Designing a nanobody against bacterial arsenate reductase

How does a binder grip a surface where small hydrophobic groups lie among charged side chains? This site on bacterial arsenate reductase mixes alanine-rich helical surface with acidic residues, a lysine and exposed loop backbone. A partner must cover the nonpolar parts while compensating any polar groups it takes away from water.

Target sequence: MNVTLWHNPGCGSSKNALDYLRDKGIEPTIYLYLKEKPDAAVLTQILTQLKAKPSDILRPKEKLGEDLGLYAEGVPEETILAAMAANAKLIQRPVAITDKGAVIARPKTKIDEIL

Starting nanobody (VHH) sequence: EVQLVESGGGLVQPGGSLRLSCAASGFTGIDILAYWVRQAPGKGLEWVATINQDGSSIYYVDSVKGRFTISRDNAKKSLYLQMNSLRAEDTAVYYCARLGEYYDGSGYYQSEAAYRGQGTLVTVSS

Here is the predicted structure of the unmutated complex.
Amino acid sequence: MNVTLWHNPGCGSSKNALDYLRDKGIEPTIYLYLKEKPDAAVLTQILTQLKAKPSDILRPKEKLGEDLGLYAEGVPEETILAAMAANAKLIQRPVAITDKGAVIARPKTKIDEIL
Amino acid sequence: EVQLVESGGGLVQPGGSLRLSCAASGFTGIDILAYWVRQAPGKGLEWVATINQDGSSIYYVDSVKGRFTISRDNAKKSLYLQMNSLRAEDTAVYYCARLGEYYDGSGYYQSEAAYRGQGTLVTVSS
């Protein structure tokens, strides 16, 4: 079973998802999205797999998101997508991906949907 | 160093017009998206209008549609907001924001380029 995990080692939920996969005997391919800095094309691809809009994967309550007005009512999805491409720390984590689809692993047991 | 400076605010009567400008300096990269947000006294930020690099995609918050026009001049690295038929509810500090890459002269592109200026005050009052 090939699993890719969009991982932030400094994030508790991201570590929980990694540990969850390892407890099942699965070693995921780690995508360090904060270092890789996915562009709009990569983000559009993952959003398709998630069956989600940009606003669905925008991290809530981040200072940068507040400063840019991204949580304001009516912000176009294109604006949110561009902001996440320019600032990867705005992207919700962890994301787990298999040949069956993708999920935001919050909670970590959502991964079971795509195993 | 990238700097954004908003200007063109002021005091105006209801029904009046103002044109806001946002000038960028030190911005050497591709500006993929630019937009205006505003903050009314005692309230949070509200998104107002967005324009992409070539002007092919433009969006407005419903409350300003038909009254405000966002535009840009890429040669001058400037963003504009033409505000017509102004209402008391439009009273706010207006900020421009820009997203893009820029080259800082170090031999490397900076990929996290999100900038906001200091704002310009628009007061609509009789």
């Amino acid at each position: 079973m090939n699993v890719t995990l969009w991982h932030n080692p400094g994030c508790g939920s991201s570590k929980n998802a990694l540990d969850y996969l390892r407890d099942k005997g699965i070693e995921p391919t780690i995508y360090l999205y904060l270092k890789e800095k996915p562009d709009a094309a990569v983000l559009t691809q993952i959003l398709t797999q998630l069956k989600a809009k940009p606003s669905d994967i925008l991290r809530p309550k981040e200072k940068l998101g507040e400063d840019l007005g991204l949580y304001a009512e009516g912000v176009p999805e294109e604006t949110i997508l561009a902001a996440m491409a320019a600032n990867a720390k705005l992207i919700q984590r962890p994301v787990a991906i298999t040949d069956k689809g993708a999920v935001i692993a919050r909670p970590k047991t959502k991964i079971d949907e795509i195993l | 160093e990238v700097q954004l400076v908003e200007s063109g605010g002021g005091l105006v009567q209801p029904g009046g017009s103002l044109r806001l400008s946002c000038a960028a300096s030190g911005f050497t990269g591709i500006d993929i998206l630019a937009y205006w947000v505003r903050q009314a006294p005692g309230k949070g930020l509200e998104w107002v209008a967005t324009i992409n690099q070539d002007g092919s995609s433009i969006y407005y918050v419903d409350s300003v549609k038909g009254r405000f026009t966002i535009s840009r001049d890429n040669a001058k690295k400037s963003l504009y907001l033409q505000m017509n038929s102004l209402r008391a509810e439009d009273t706010a500090v207006y900020y421009c924001a820009r997203l893009g890459e820029y080259y800082d002269g170090s031999g490397y592109y900076q990929s996290e380029a999100a900038y906001r200026g200091q704002g310009t005050l628009v007061t609509v009052s009789s």

All structures and binding effects described here come from computational prediction, and none was measured at the bench. Residues are numbered sequentially along each chain, without an antibody numbering scheme. Each variant is made from, and compared with, the best design so far, called the template.

1. Q: The binder's Tyr109, in CDR3, has no stable contact with the target. What does Y109R do? A: It is predicted to improve binding, and the variant becomes the template. Arg109 hydrogen-bonds to the backbone of target Lys37, Pro38 and Ala85 and rests against Asp39. Its long side chain ends in several hydrogen-bond donors, which probably suits these backbone carbonyls, and its positive charge may be welcome beside the aspartate.

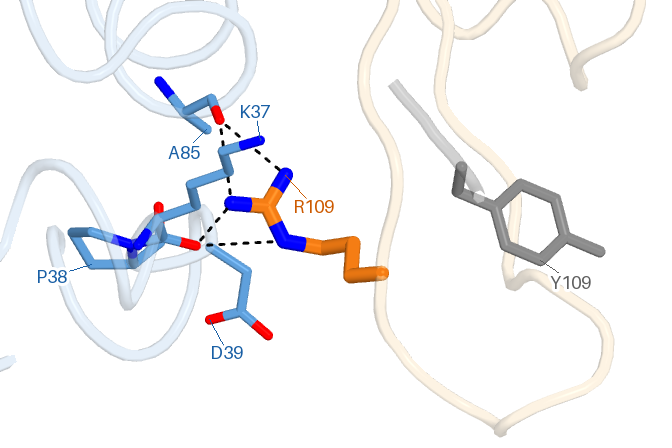
Y109R near target Lys37, Pro38, Asp39 and Ala85, with the old binder overlaid on the new pose, the old side chain gray, the new one orange and target residues blue. Here and below, any dashes link polar atoms that lie close in one sampled model; the description keeps to bonds found in a majority of the models.

2. Q: Neither Ser57 in the binder's CDR2 nor Gly100 in its CDR3 consistently reaches the target. How does S57R with G100A fare? A: The pair is predicted to strengthen binding greatly, and both substitutions enter the template. Arg57 lies against target Glu78 and forms a salt bridge with it, while Ala100 only grazes target Ala86. Binder Leu33 also takes over from Tyr59 in packing against Glu78. The salt bridge is an appealing explanation, but alanine may also stiffen CDR3, and this variant cannot separate the two.

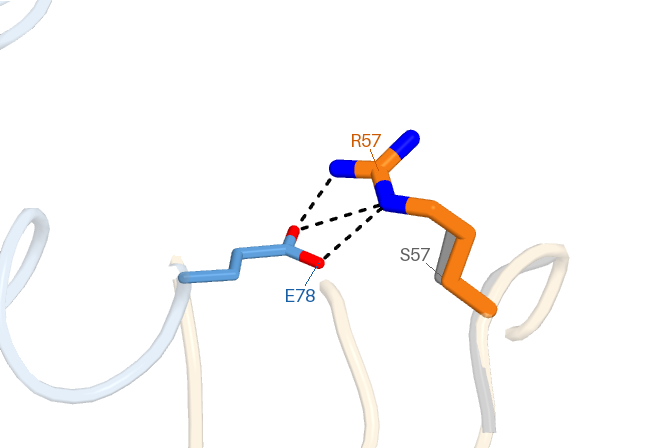
S57R beside target Glu78.

3. Q: Gln110 in CDR3 brushes target Lys37. What follows when Q110E turns its amide into an acid? A: The predicted effect is strongly negative, so the template stays. Glu110 makes no lasting target contact, and the binder's framework Arg116 stops packing against target Asp67, although Arg109 gains a hydrogen bond to the backbone of target Pro38. A nearby lysine does not guarantee a salt bridge, and an unpaired carboxylate may be costly at this rather acidic site.

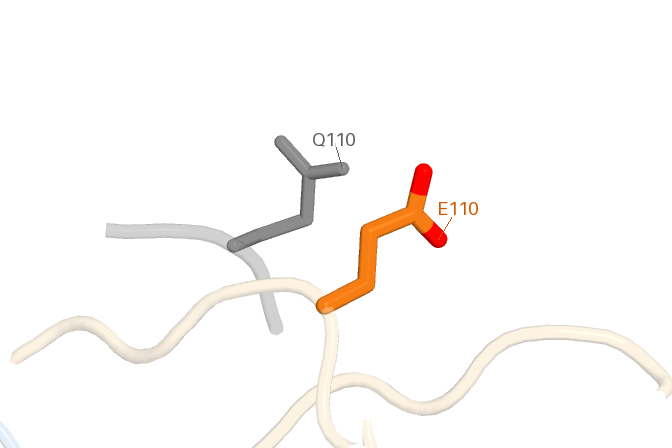
Q110E, with the old binder overlaid on the new pose and no target residue near enough to draw.

4. Q: Leu99 in CDR3 sits against target Ala82, Ala83 and Ala86. How does L99Y compare? A: It ranks worse and is set aside. Tyr99 covers the same alanines, so the contacts alone do not explain the difference. Leucine may simply fit this patch of methyl groups better than a rigid ring bearing a polar hydroxyl.

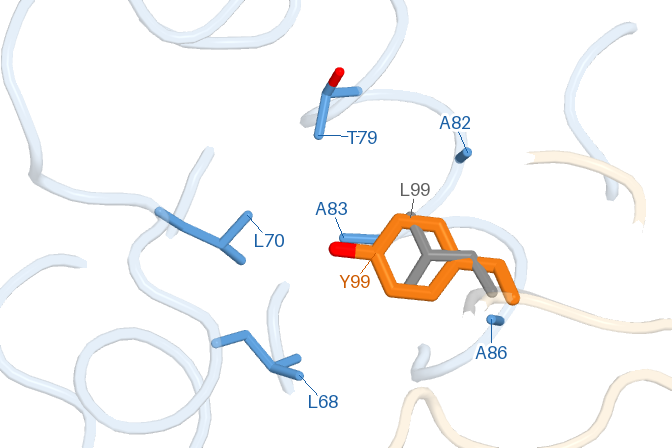
L99Y among target Leu68, Leu70, Thr79, Ala82, Ala83 and Ala86.

5. Q: In CDR2, Arg57 forms a salt bridge with target Glu78, while Tyr59 hydrogen-bonds to that glutamate and leans on target Pro76. What comes of R57H plus Y59F? A: Together they are expected to hurt binding badly, and neither is kept. His57 hardly reaches Glu78, Phe59 contacts Pro76 and Glu78 without a hydrogen bond, and binder Leu33 loses its packing against Glu78. Depriving the carboxylate of these polar partners is the likely cost, though each substitution's share is unknown.

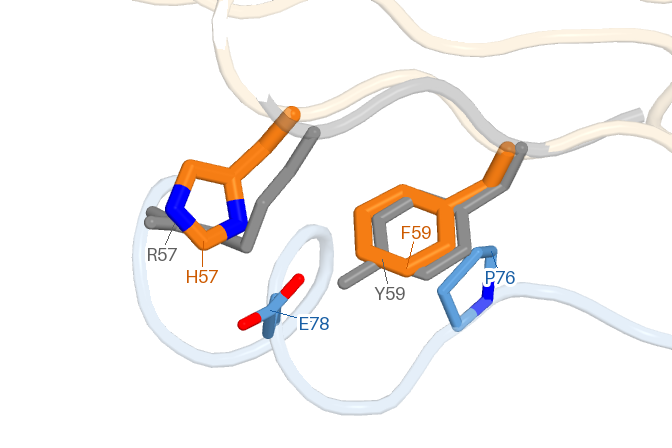
R57H and Y59F beside target Pro76 and Glu78.

6. Q: Arg109 in CDR3 hydrogen-bonds to the backbone of target Lys37 and Ala85 and lies along Lys37 and Asp39. What does the reversal R109Y do in the present template? A: It is predicted to weaken binding sharply, so arginine stays. Tyr109 keeps packing and a backbone hydrogen bond with Lys37 but loses Ala85 and Asp39. New contacts elsewhere, including a hydrogen bond from binder Ser111 to the backbone of target Ala86, do not compensate. Arginine's advantage appears to lie in bridging the target's loop and helix.

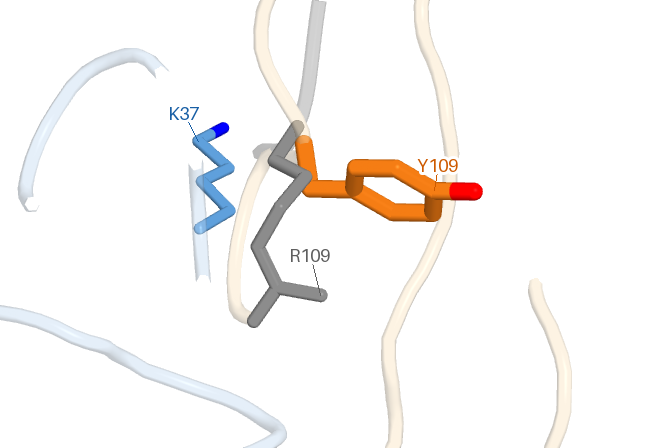
R109Y beside target Lys37, with the old binder overlaid on the new pose.

7. Q: Ser111 in CDR3 lightly touches target Lys37 and Ala86. What is the effect of S111D? A: Predicted binding is essentially unchanged, and the template keeps serine. Asp111 settles against Lys37, while binder Arg116 loses its packing against target Asp67. These changes may offset each other, or both may matter little.

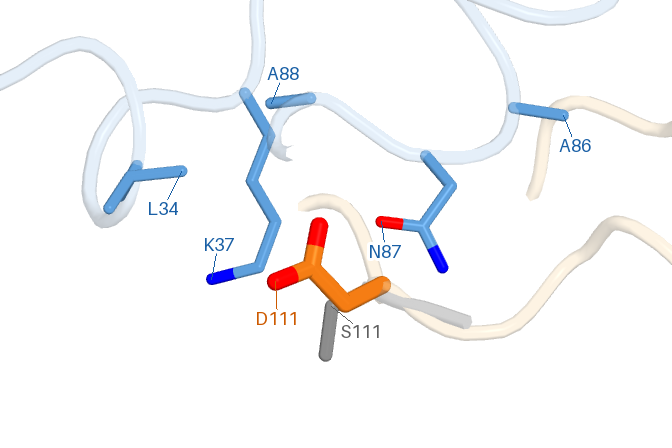
S111D near target Leu34, Lys37, Ala86, Asn87 and Ala88.

8. Q: The binder's Ala34, in CDR1, has no regular contact with the target. What happens when A34S adds a hydroxyl? A: The substitution is expected to help binding and is carried into the template. Ser34 has no regular target contact either, and binder Arg116 ceases to pack against target Asp67, so the contacts do not account for the gain. An indirect effect on neighbouring Leu33 and Tyr35, which both meet the target, is possible.

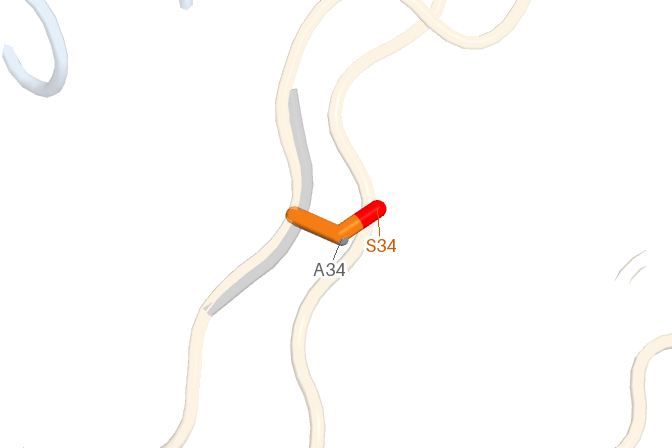
A34S, with no target residue near enough to draw.

9. Q: Glu101 in CDR3 skims target Asp39, Ala40 and Ala85. How does E101V rank? A: It ranks worse, and glutamate is retained. Val101 has no persistent target contact, although binder Tyr59 gains packing against target Glu78. Removing an acid near Asp39 might look attractive, but a branched hydrophobic residue with nothing to cover may suit the loop poorly. The contacts offer no firm explanation.

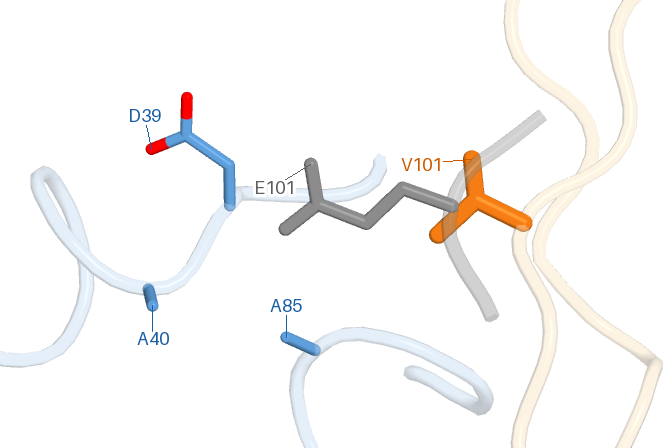
E101V near target Asp39, Ala40 and Ala85.

10. Q: Tyr59 in CDR2 contacts target Pro76 and hydrogen-bonds to Glu78, and Ser111 in CDR3 now rests on target Lys37. What do Y59F and S111D do together? A: They are predicted to impair binding severely and are dropped. Phe59 lies against Pro76 and Glu78 without the hydrogen bond, while Asp111 forms a salt bridge with Lys37. Since S111D alone is neutral in variant 7, the missing tyrosine hydroxyl is the likelier cause, although that comparison uses an earlier template.

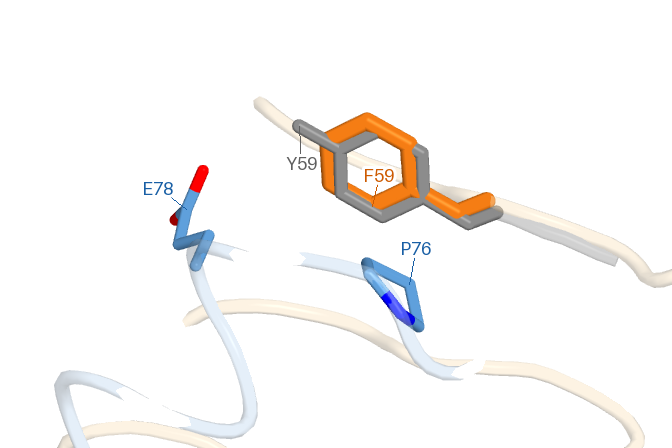
Y59F beside target Pro76 and Glu78.

11. Q: Ser56 in CDR2 makes no sustained target contact. What does the extra methyl group of S56T bring? A: The predicted effect is about neutral, and the template is unchanged. Thr56 likewise stays clear of the target, which probably explains the tolerance. Elsewhere, binder Glu101 comes close to the like-charged target Asp39 without an evident net penalty.

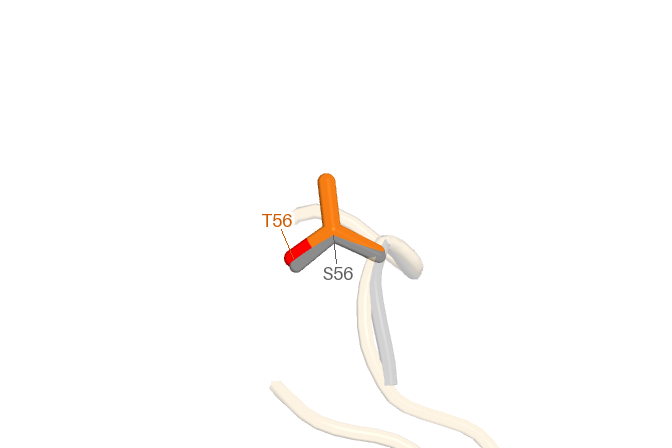
S56T, with no target residue within drawing range.

12. Q: Arg57 in CDR2 pairs with target Glu78, and Ala114 in CDR3 nestles against target Leu68. What results from R57S with A114F? A: The variant ranks far worse and is discarded. Ser57 scarcely meets Glu78, while Phe114 still contacts Leu68. Binder Glu112 gains packing against target Ala86, but Ala113 loses its backbone hydrogen bond to that residue, and binder Leu33 and Ser111 lose some packing. Both the missing salt bridge and a bulky ring displacing CDR3 could contribute.

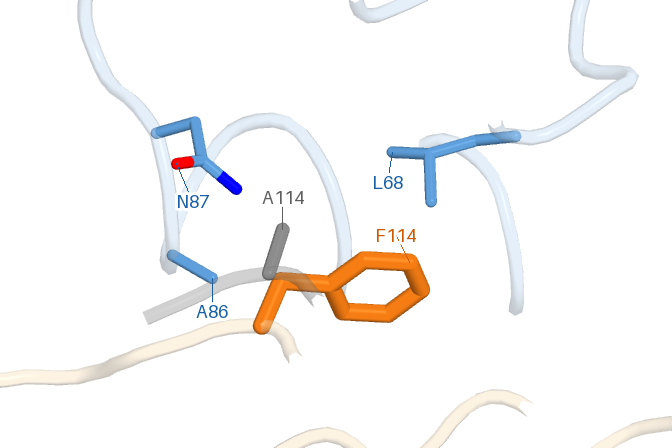
A114F near target Leu68, Ala86 and Asn87.

13. Q: Within CDR3, Tyr103 just reaches target Asp39, while Arg109 spans target Lys37, Asp39 and Ala85. How does Y103V with R109G turn out? A: It is predicted to weaken binding, and the template stands. Neither new residue holds a target contact, and binder Leu99 and Ser111 lose some packing. Binder Tyr102 now lies against target Lys37 and Ala86 and hydrogen-bonds to the latter's backbone. Losing arginine plausibly costs something, as in variant 6, with Tyr102 perhaps filling in partly, but the role of Y103V is unresolved.

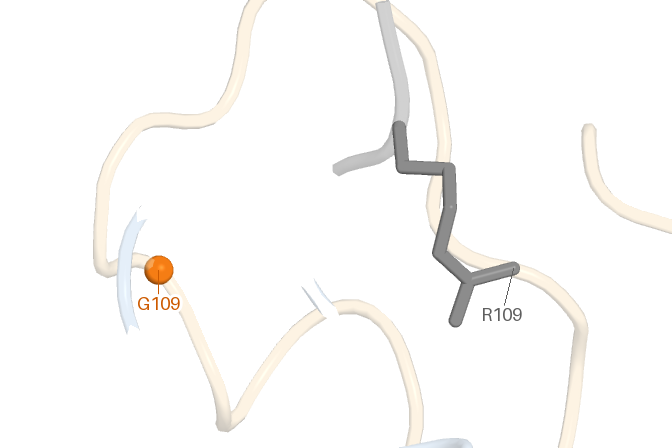
R109G, with the old binder overlaid on the new pose and no target residue within drawing range.

14. Q: Ile32 in CDR1 has no settled contact with the target. What does I32P change? A: Its predicted effect on binding is negative, so isoleucine remains. Pro32 does not engage the target either. Binder Ser111 loses its packing against target Lys37, and Arg109 gains a hydrogen bond to the backbone of target Pro38. These shifts explain little, but proline restricts the backbone and may disturb the adjacent interface residue Leu33.

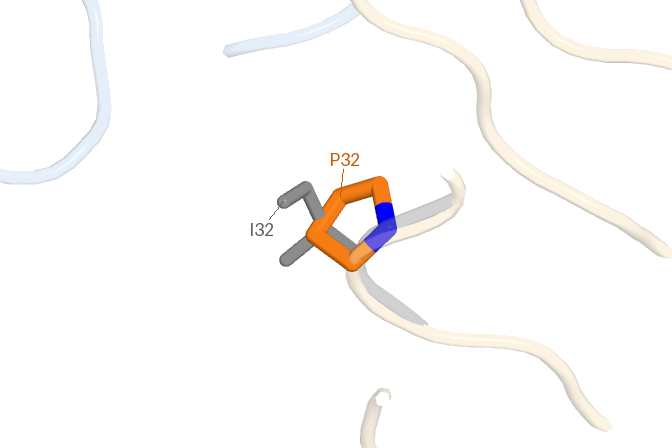
I32P, with no target residue close enough to show.

15. Q: In CDR3, Gln110 has glancing contact with target Lys37, as Glu112 does with target Ala86 and Asn87. What if Q110E and E112S move the negative charge along the loop? A: This is expected to hurt binding, and neither substitution is adopted. Glu110 again finds no partner, and binder Arg109 and Ser111 stop packing against Lys37. Ser112 hydrogen-bonds to the backbone of target Ala85 and rests on Ala86. The loss is milder than with Q110E alone, so E112S may soften it, though the templates differ.

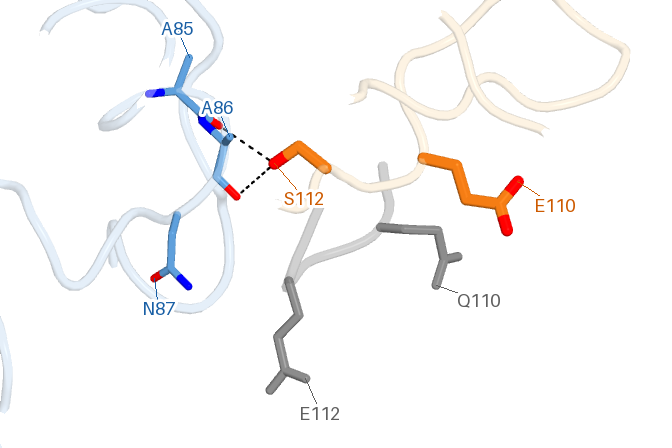
Q110E and E112S near target Ala85, Ala86 and Asn87, with the old binder overlaid on the new pose.

16. Q: The methyl group of Ala114 in CDR3 meets target Leu68. How does A114N fare? A: It is predicted to impair binding, so alanine is kept. Asn114 loses the Leu68 contact, binder Ala113 loses its backbone hydrogen bond to target Ala86, and Leu99 slips off that alanine. Binder Ser111 shifts from target Lys37 to Ala86, and new hydrogen bonds from Arg109 and Gln110 do not make up the difference. A larger, polar amide probably fits poorly against leucine and unsettles the loop.

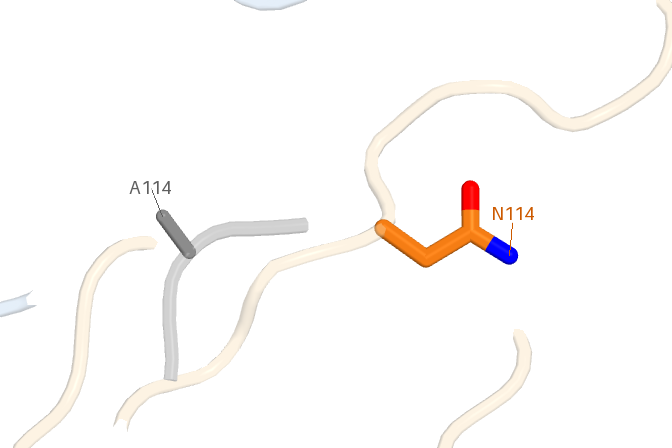
A114N, with the old binder overlaid on the new pose and no target residue close enough to show.

The best design overall is variant 8, which carries A34S, S57R, G100A and Y109R. It ranks far better than the starting nanobody, and its interface is predicted with confidence.

Final sequence: EVQLVESGGGLVQPGGSLRLSCAASGFTGIDILSYWVRQAPGKGLEWVATINQDGSRIYYVDSVKGRFTISRDNAKKSLYLQMNSLRAEDTAVYYCARLAEYYDGSGYRQSEAAYRGQGTLVTVSS

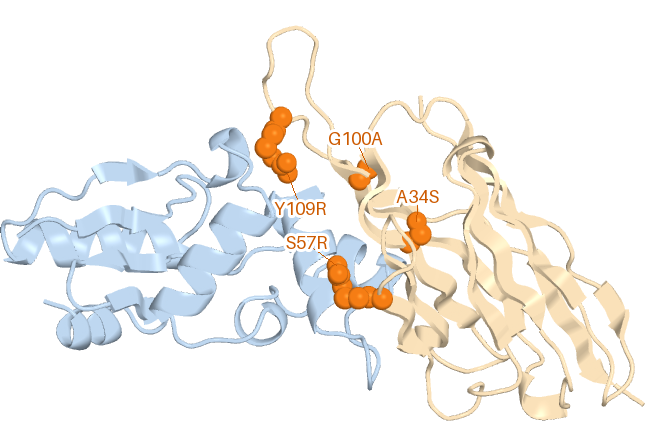
The whole final complex, with the target pale blue, the binder pale orange and the side chains that differ from the start as orange spheres.

What does this target want from a binder? The predictions favor polar partners in two places. At binder position 109 they prefer arginine, which links the backbone of target Lys37 and Ala85 beside Asp39. Around target Glu78 they favor a hydrogen-bonding Tyr59 and a positively charged Arg57, although neither position is ever changed alone. On the nonpolar patches they favor aliphatic side chains, with Leu99 over target Ala82, Ala83 and Ala86, and a small Ala114 against target Leu68. Binder Ser34 is expected to help for unclear reasons, while the contribution of Ala100 is unknown.

Positions that are never substituted supply much of the remaining modelled interface. Binder Leu33, Tyr35 and Thr50 gather around target Thr79, Trp47 covers target Gly74 to Pro76, Leu45 and Arg116 meet target Asp67, and Ala113 pairs its backbone with that of target Ala86.

The predictions argue against stripping target Glu78 of its partners, and against placing proline at binder position 32, tyrosine at 99 or 109, valine at 101, glutamate at 110 or asparagine at 114. They show no benefit from adding acids near target Lys37, so a new contact is best weighed against whatever the variant gives up elsewhere.